# Substitutions in a minibinder against a phosphoribosyltransferase domain-containing protein

The target is a phosphoribosyltransferase domain-containing protein from an Actinomycetota bacterium. The site is a mostly helical surface where hydrophobic side chains lie among lysines, arginines and histidines. The binder has 74 residues and three helices. All structures and binding effects described here are computed, not measured.

Target sequence: MFTRKPALIARVPDRASLPFYVSAAAVFEGNVRTAVISLKYRNERHFAKPLGKLLAHAIVRERAMNYDFDYVTWAPTTSEHFRDRGMDHAELIAREVGKQLGIPVKNLLRRMTHETQTHRSRQQRLLGPTFRAHAIAAGRKVLVVDDVVTTGATLHAVRRAFRSIGVELVECWAVAATPSR

Starting binder: MKDKDFSKVKSPKGAFLYLDALSDDVETPEDLKEFVEEAKEARRKGLKSEKDKKIFSVIVGLLILVLEEIFEEQ

A model of the two together, with the target as the first chain:
């Protein structure tokens, strides 16, 4: 017995004044939720490859074999857990996606160091983190991956950073999406 | 373990590699049913700890989602 779960294109909450879409491979539930939480909070890296494969297949299905990207990158997560490791769970997923798609994976985003826990007000959570995009991405087509999209604030911030340096195309995908309100 | 080599299924990393290789043979919904039965047998015979069996089951669930998407496109 098996359960069908089609690829999900998540719409970022309508409260945003500008339309912005983040596509997702699955709903954040069941085995997908368990795998993401285990990878993120228990450092169970064996889930990175299955999650990356799930995401890559969803991208191929949605793009109908027309995925002309120069680079795959990831949205660097907030990092207390990853300060100690040198890799974050989104990077592990992105590297598998790049392998599945045959696209180079690059570290194209830097999280700005001014974001501390003591200054993360409700407004800061709604605005998301601040990123600087690497200049090599200018004029390029970039596929950005993340593990879970909720409000979309992180991926909005990533998109803004890439737009500021003239990236030709930014497409954003998460492994899983929670429903918007 | 000669008739079905479960030596590579002894860990979660090995479980993914084993299942990923099996999934390459899935072309029809009947193949998917056989994949599920093979995965259950590998879990039962290849893994000892309940923690590893749970990890294996999660990985199977993820691969089923991938395989079901293949059928949707057809």
């Amino acid at each position: 017995m098996f359960t069908r779960k089609p690829a999900l294109i998540a719409r970022v909450p309508d409260r945003a004044s500008l339309p912005f879409y983040v596509s997702a491979a699955a709903v954040f539930e069941g085995n997908v939720r368990t795998a993401v939480i285990s990878l993120k909070y228990r450092n169970e890296r064996h889930f990175a490859k299955p999650l990356g494969k799930l995401l890559a297949h969803a991208i191929v299905r949605e793009r109908a074999m027309n995925y002309d990207f120069d680079y795959v990158t990831w949205a660097p997560t907030t990092s207390e857990h990853f300060r100690d490791r040198g890799m974050d769970h989104a990077e592990l997923i992105a590297r598998e996606v790049g392998k599945q798609l045959g696209i180079p994976v690059k570290n194209l985003l830097r999280r700005m160091t001014h974001e501390t826990q003591t200054h993360r007000s409700r407004q800061q959570r709604l605005l998301g983190p601040t990123f600087r995009a690497h200049a090599i991405a200018a004029g390029r087509k970039v596929l950005v991956v993340d593990d879970v999209v909720t409000t979309g604030a992180t991926l909005h911030a990533v998109r803004r950073a890439f737009r500021s340096i003239g990236v030709e195309l930014v497409e954003c995908w998460a492994v899983a999406a929670t429903p918007s309100r | 373990m000669k008739d079905k080599d479960f030596s590579k299924v002894k860990s979660p990393k090995g479980a993914f590699l084993y299942l990923d290789a099996l999934s390459d043979d899935v072309e029809t919904p009947e193949d998917l049913k056989e994949f599920v039965e093979e995965a259950k047998e590998a879990r039962r015979k290849g893994l000892k700890s309940e923690k590893d069996k749970k990890i294996f089951s999660v990985i199977v669930g993820l691969l089923i989602l991938v395989l079901e998407e293949i059928f949707e496109e057809q």

Binder helix 3 supplies most of the starting interface. Its Ile55, Val58 and Ile59 gather around target Phe47, its Leu62 meets target Asn31, Val32, Pro50 and Leu51, and its Leu65 and Val66 cover target Leu54. Helix 1 adds Pro12, Phe16 and Asp20 alongside. Each design is built on, and compared with, the best so far, called the reference.

## V58K

The V58K design is predicted to lose much of its affinity for the target. Binder Val58 nestles against target Asn31, Ala35 and Phe47, and with lysine there, no reliable bound arrangement emerges. A long, charged side chain probably cannot be accommodated against the alanine methyl and the aromatic ring.

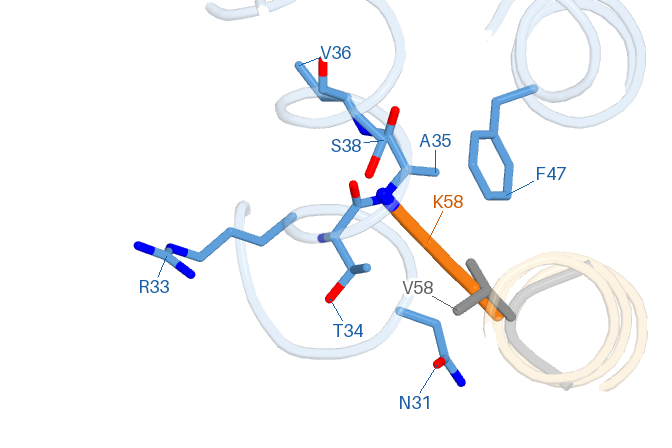
V58K laid onto the earlier pose, with the old side chain gray, the new one orange and target residues, including Asn31, Ala35 and Phe47, blue. Throughout, dashed lines are the polar contacts of just the one model drawn; the discussion ignores those that don't recur across predictions.

## F16M and L32N

With F16M and L32N, interaction with the target is expected to be strongly disfavoured. Binder Phe16 lies across target Lys49, Pro50 and Lys53, whereas Leu32, in binder helix 2, has no lasting target contact. The design cannot be placed with confidence. Losing the ring may cost packing, and asparagine may destabilize helix 2, but the effects cannot be separated.

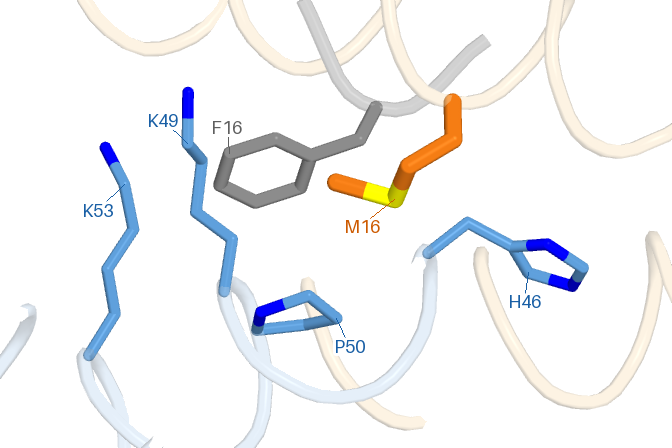
F16M beside target His46, Lys49, Pro50 and Lys53.

## V58H

V58H yields a binder predicted to grip the target far less firmly than the reference. Valine's fit against target Asn31, Ala35 and Phe47 gives way to an uncertain pose. Histidine is largely neutral, which suggests that bulk or polarity is enough to cause trouble here.

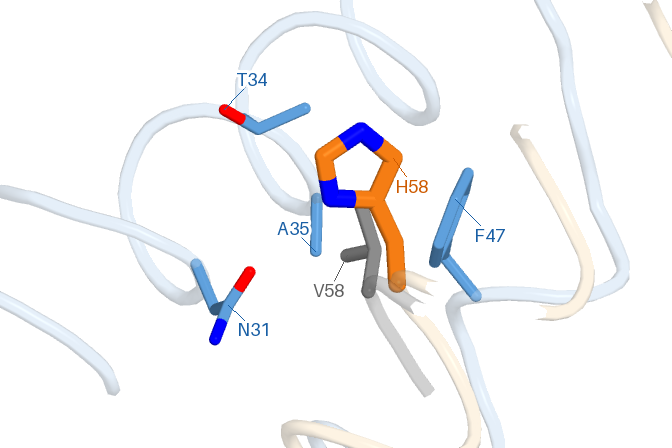
V58H among target Asn31, Thr34, Ala35 and Phe47.

## I55T, V58T, E68R and E73N

Together, I55T, V58T, E68R and E73N make a much poorer predicted binder. Both threonines still reach target Phe47 and binder Asn73 stays on target Arg61, but position 68 leaves target Arg4, plausibly through charge repulsion. The binder shifts: its Pro12 and Phe16 come away from target His46, Lys49 and Pro50, while its Asp31, Phe35 and Glu38 engage the target. No single substitution can be blamed.

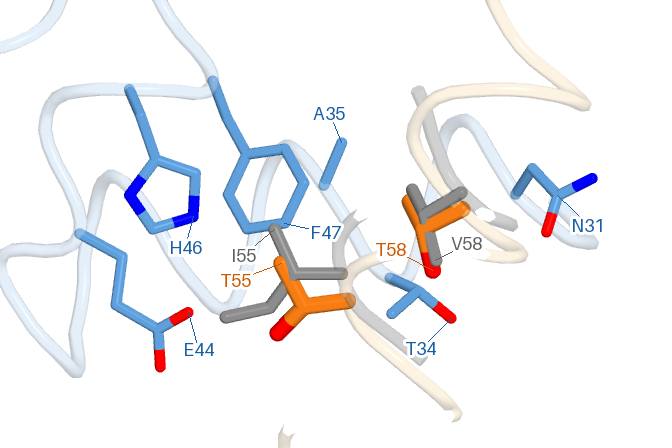
V58T and I55T with target Asn31, Ala35, His46 and Phe47.

## F16I, V58A, E68P and E73D

The computed change for F16I, V58A, E68P and E73D is a large decrease in binding. There is no dependable complex to inspect. Alanine would offer target Phe47 less surface than valine does, isoleucine removes the ring from target Pro50, and proline could disrupt binder helix 3 where it meets target Arg4.

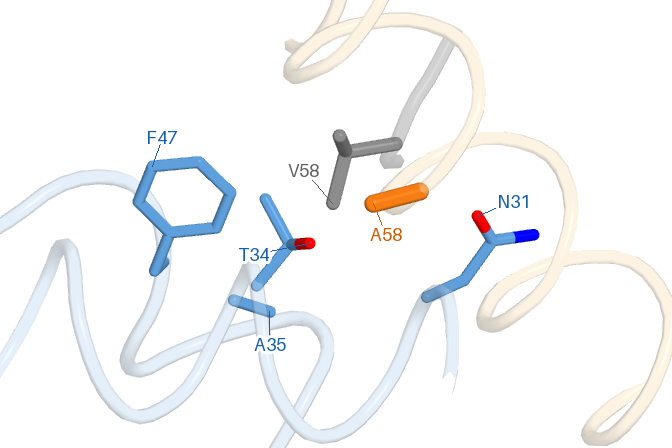
V58A facing target Asn31, Thr34, Ala35 and Phe47.

## F16I, L62M, L65S and E72V

The design carrying F16I, L62M, L65S and E72V is predicted to suffer a large loss of affinity. Its pose is unresolved, so only the old contacts offer clues. Serine withdraws hydrophobic surface from target Leu54, and valine cannot keep the salt bridges from binder Glu72 to target Arg4 and Arg61. The other substitutions reshape side chains resting on target Pro50.

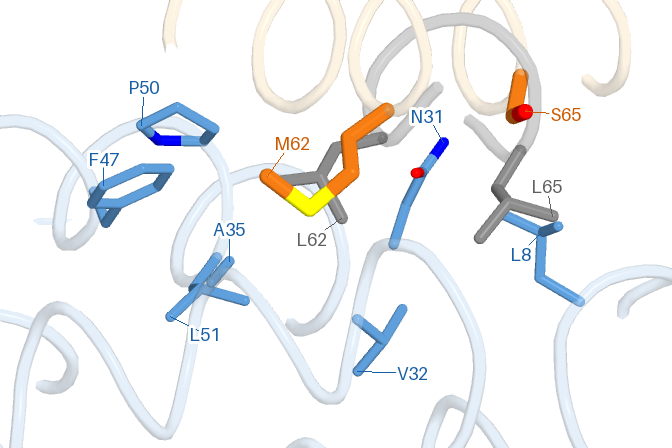
L62M and L65S near target Leu8, Val32, Pro50 and Leu51.

## D20Y and E69Y

Under D20Y and E69Y, the modelled interaction is disfavoured. Binder Glu69 only grazes the target, whereas Tyr69 lies against target Leu54, His57, Ala58 and Arg61 and hydrogen-bonds to the backbone of Pro6 and Ala25. Binder Tyr20 gives up the aspartate's salt bridge to target Lys53 and hydrogen-bonds to target Glu96 and Gln100.

Binder Asp24 takes over the bridge, but binder Ile59 and Leu63 lose their respective contacts with target Pro50 and Lys53. The gains at the edges perhaps fail to pay for looser central packing.

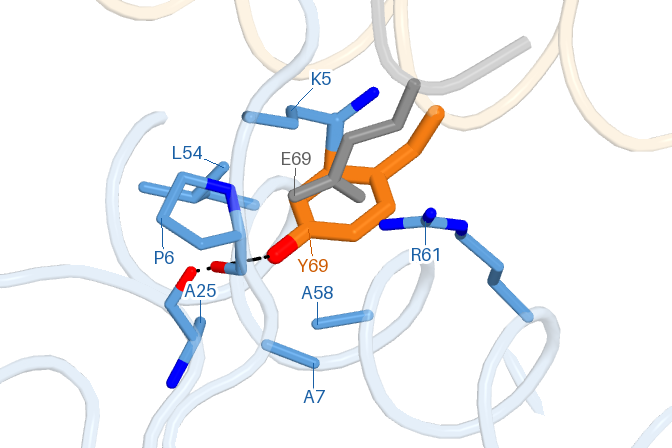
E69Y with target Pro6, Ala25, Leu54, Ala58 and Arg61.

## V58F

V58F gives a binder expected to hold the target much less firmly. No convincing pose replaces the one in which valine meets target Asn31, Ala35 and Phe47. Since phenylalanine is thoroughly hydrophobic, the likely problem is lack of room.

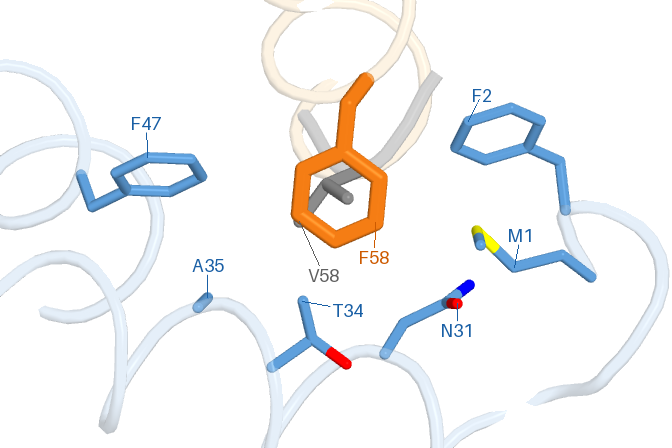
V58F with target Phe2, Asn31, Thr34, Ala35 and Phe47.

## F16Y and I55T

Relative to the reference, F16Y and I55T make a better predicted binder. Binder Tyr16 keeps an aromatic ring on target Lys49 and Pro50 but drops Lys53, and binder Thr55 keeps target Phe47 but drops His46. These contacts do not explain the gain, although hydroxyl groups may suit partly exposed positions. Both substitutions are carried forward in the new reference.

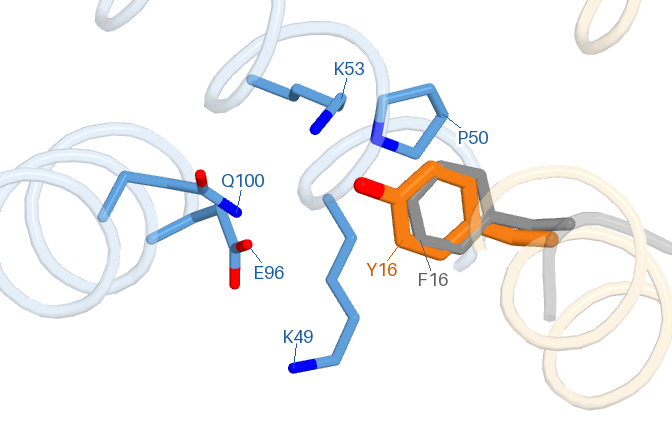
F16Y near target Lys49, Pro50, Lys53, Glu96 and Gln100.

## A15V and V58I

For A15V with V58I, predicted binding falls sharply. In the reference, binder Val58 touches target Asn31, Thr34, Ala35 and Phe47; isoleucine retains only Thr34 and Phe47. Even one extra carbon may seat poorly here. Binder position 15 makes no stable target contact before or after, but could contribute through the fold.

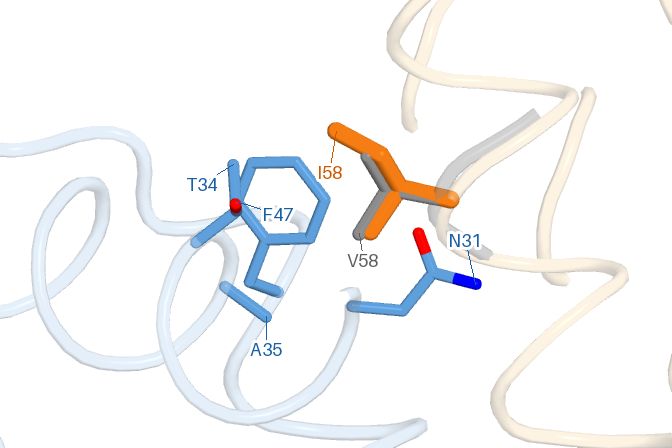
V58I against target Asn31, Thr34, Ala35 and Phe47.

## P12Q, D20Q, K33F and L65E

The P12Q, D20Q, K33F and L65E design is expected to lose a great deal of affinity. It has no trustworthy pose. Glutamate would put a charge against target Leu54, binder Gln20 cannot form a salt bridge with target Lys53, and the proline that rests on target His46 is gone. Binder Lys33 has no regular target contact to lose.

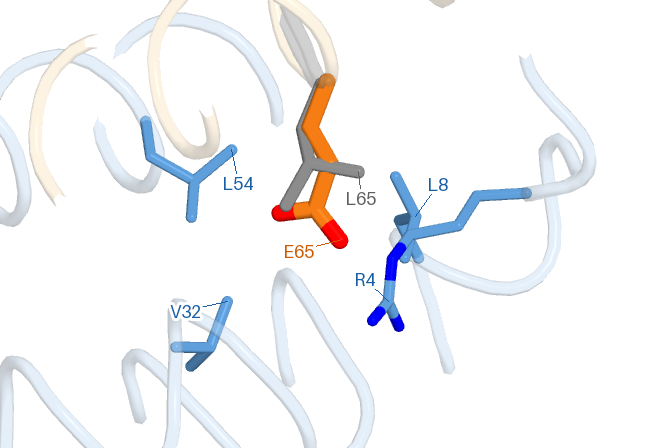
L65E laid onto the earlier pose, with target Arg4, Leu8, Val32 and Leu54.

## P12S and D20Y

With P12S and D20Y, the computed interaction is heavily disfavoured. Binder Ser12 loses proline's contact with target His46, and Tyr20 leaves target Lys53 for Lys49 and Pro50. The pose slides, taking binder Tyr16 over to target His46 and binder Val58 off target Ala35. Binder Asp24 again pairs with target Lys53, apparently without making up the loss. Aspartate may be preferable at position 20, though it is never replaced alone.

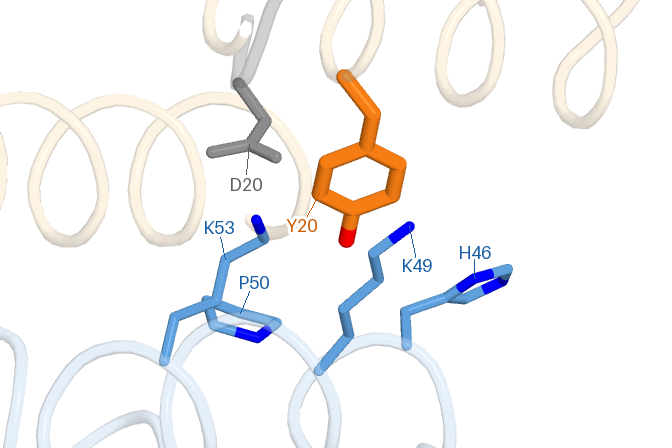
D20Y beside target His46, Lys49, Pro50 and Lys53.

## K13L, T55M, V58K and L65D

K13L, T55M, V58K and L65D yield a far weaker predicted grip. No bound arrangement is well supported. V58K is already damaging alone, and L65D would add another charge to the hydrophobic face, opposite target Leu54. These probably mask any effect at binder Thr55, on target Phe47, or binder Lys13, which only brushes target His46.

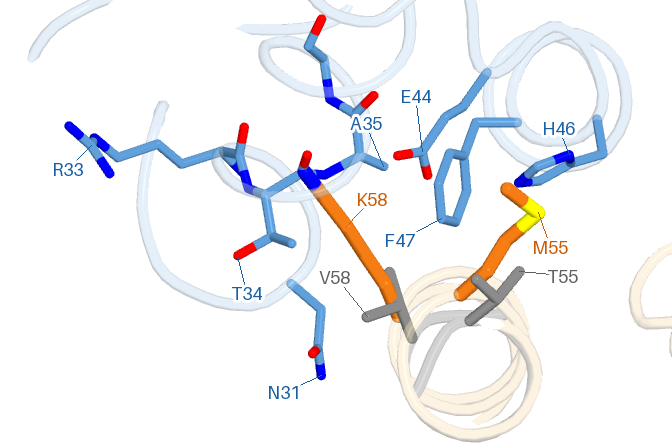
V58K and T55M laid onto the earlier pose, with target Asn31, Ala35, His46 and Phe47.

## L65M

L65M makes a poorer predicted binder than the reference. Methionine keeps leucine's contact with target Leu54 and extends to Val32, while binder Glu72 regains a salt bridge to target Arg61. The contacts do not account for the decline; the cost of ordering a more flexible side chain is one possibility.

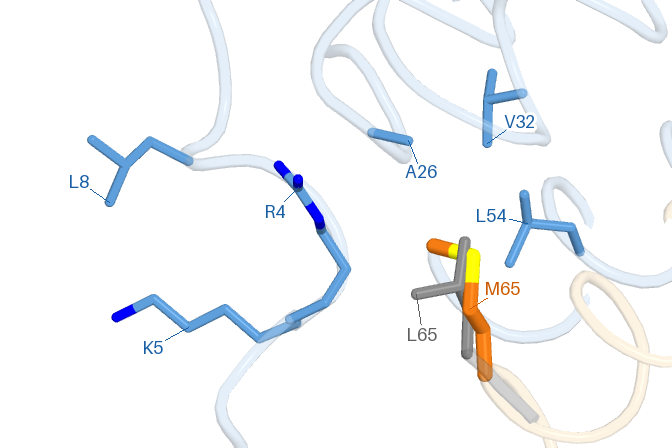
L65M with target Leu8, Ala26, Val32 and Leu54.

## E69D

The computed change in binding for E69D is essentially nil. In the current reference, binder Glu69 forms a salt bridge with target Arg61. Aspartate preserves it, adding a backbone hydrogen bond with that arginine and a hydrogen bond to target His57. Either carboxylate seems to serve this basic patch, and the reference stays unchanged.

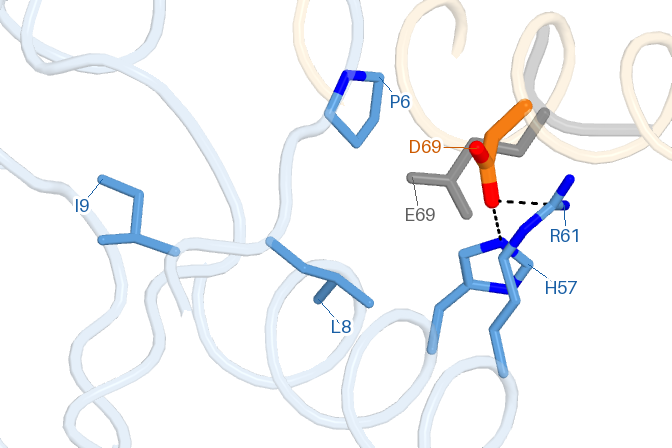
E69D near target Pro6, Leu8, His57 and Arg61.

## V66I

The V66I design is predicted to gain affinity. Binder Ile66 touches the same target residues as valine does: Lys53, Leu54 and His57. Its extra carbon probably fills the space between them more completely while keeping the branched, nonpolar shape. This design becomes the reference.

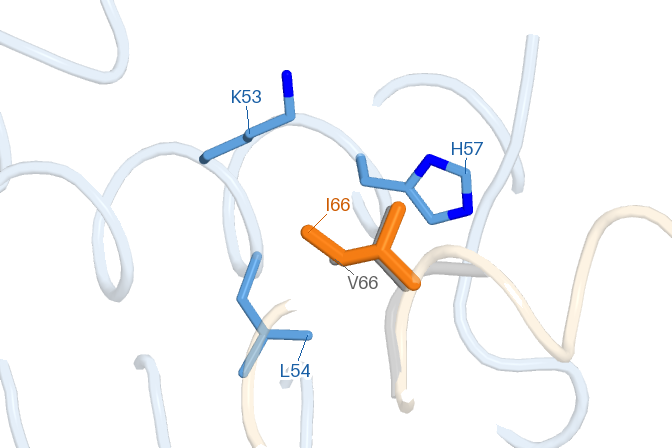
V66I against target Lys53, Leu54 and His57.

## G61Q

Under G61Q, interaction with the target is predicted to be disfavoured. Gly61, in binder helix 3, scarcely reaches target Asn31, whereas glutamine lies against it. The added contact brings no benefit, perhaps because having no side chain lets the helix approach closely. Glycine stays.

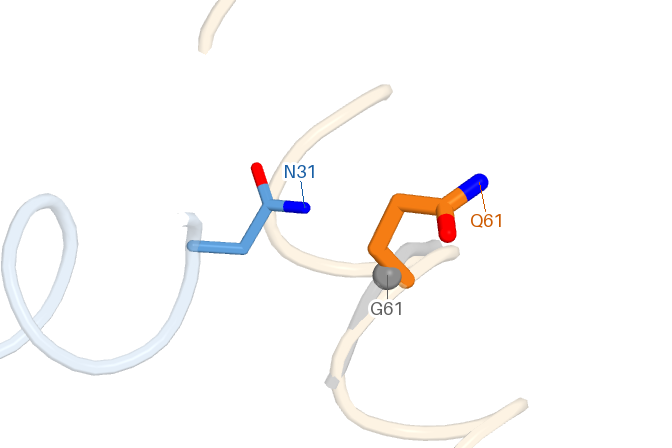
G61Q beside target Asn31.

## L19I, L65M, E69D and F71Y

Relative to the reference, L19I, L65M, E69D and F71Y make a better predicted binder, and all are kept. Binder Met65 adds target Val32 to the Leu54 contact. Binder Asp69 retains glutamate's hydrogen bond to target His57, reaches Leu8 and forms a salt bridge with Arg61. Neither binder position 19 nor 71 engages the target steadily, before or after.

The pose also moves: binder Tyr16 leaves target Lys49 and Pro50 to replace binder Pro12 on target His46, and binder Asp20 gains a salt bridge to target Lys49. Taken singly on an earlier reference, L65M is unfavourable and E69D neutral, so the gain may depend on their combination, on Ile66, or on internal adjustments from Ile19 and Tyr71.

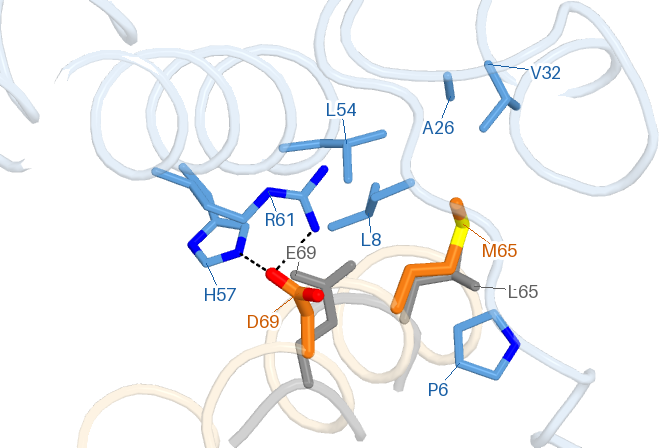
E69D and L65M with target Leu8, Val32, Leu54, His57 and Arg61.

## The resulting binder

The best design overall carries F16Y, L19I, I55T, L65M, V66I, E69D and F71Y. It is predicted to bind far better than the starting design, with a confidently modelled interface.

Final binder: MKDKDFSKVKSPKGAYLYIDALSDDVETPEDLKEFVEEAKEARRKGLKSEKDKKTFSVIVGLLIMILEDIYEEQ

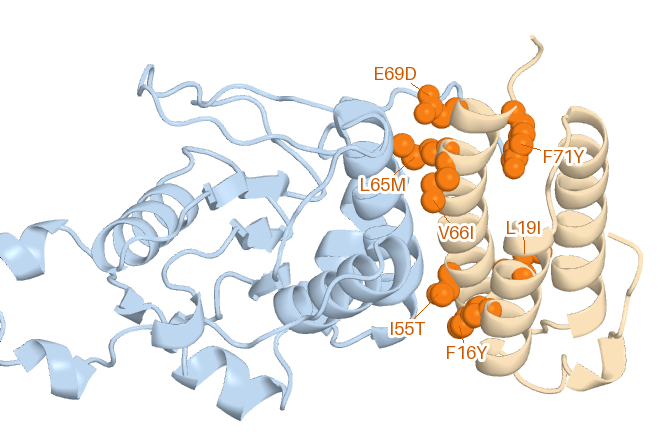
The whole final complex, with the target pale blue, the binder pale orange and side chains that differ from the start as orange spheres.

## What this target wants from a binder

The predictions favour a closely fitted hydrophobic stripe on binder helix 3, formed by positions 58, 59, 62, 65 and 66 and running from target Phe47 past Pro50 to Leu54. Size preferences are local: valine does best at 58, isoleucine improves on valine at 66, and glycine is preferred to glutamine at neighbouring 61. Position 65 suits leucine or methionine, depending on context. In the final complex, binder helices 2 and 3 also cradle target Phe2.

Around the stripe, the favoured design sets acids against basic residues, with binder Asp20 and Asp24 at the target's Lys49 and Lys53 patch, and binder Asp69 at target His57 and Arg61. Near target His46, it has aromatic Tyr16 and small, polar Thr55, whose benefit is seen only as a pair.

The predictions argue against bulk or charge at binder position 58 and, less certainly because other substitutions accompany them, against polar residues at 65, removing the ring at 16 and removing the acid at 20. Extra contacts alone are a poor guide, since several designs add them while losing predicted affinity.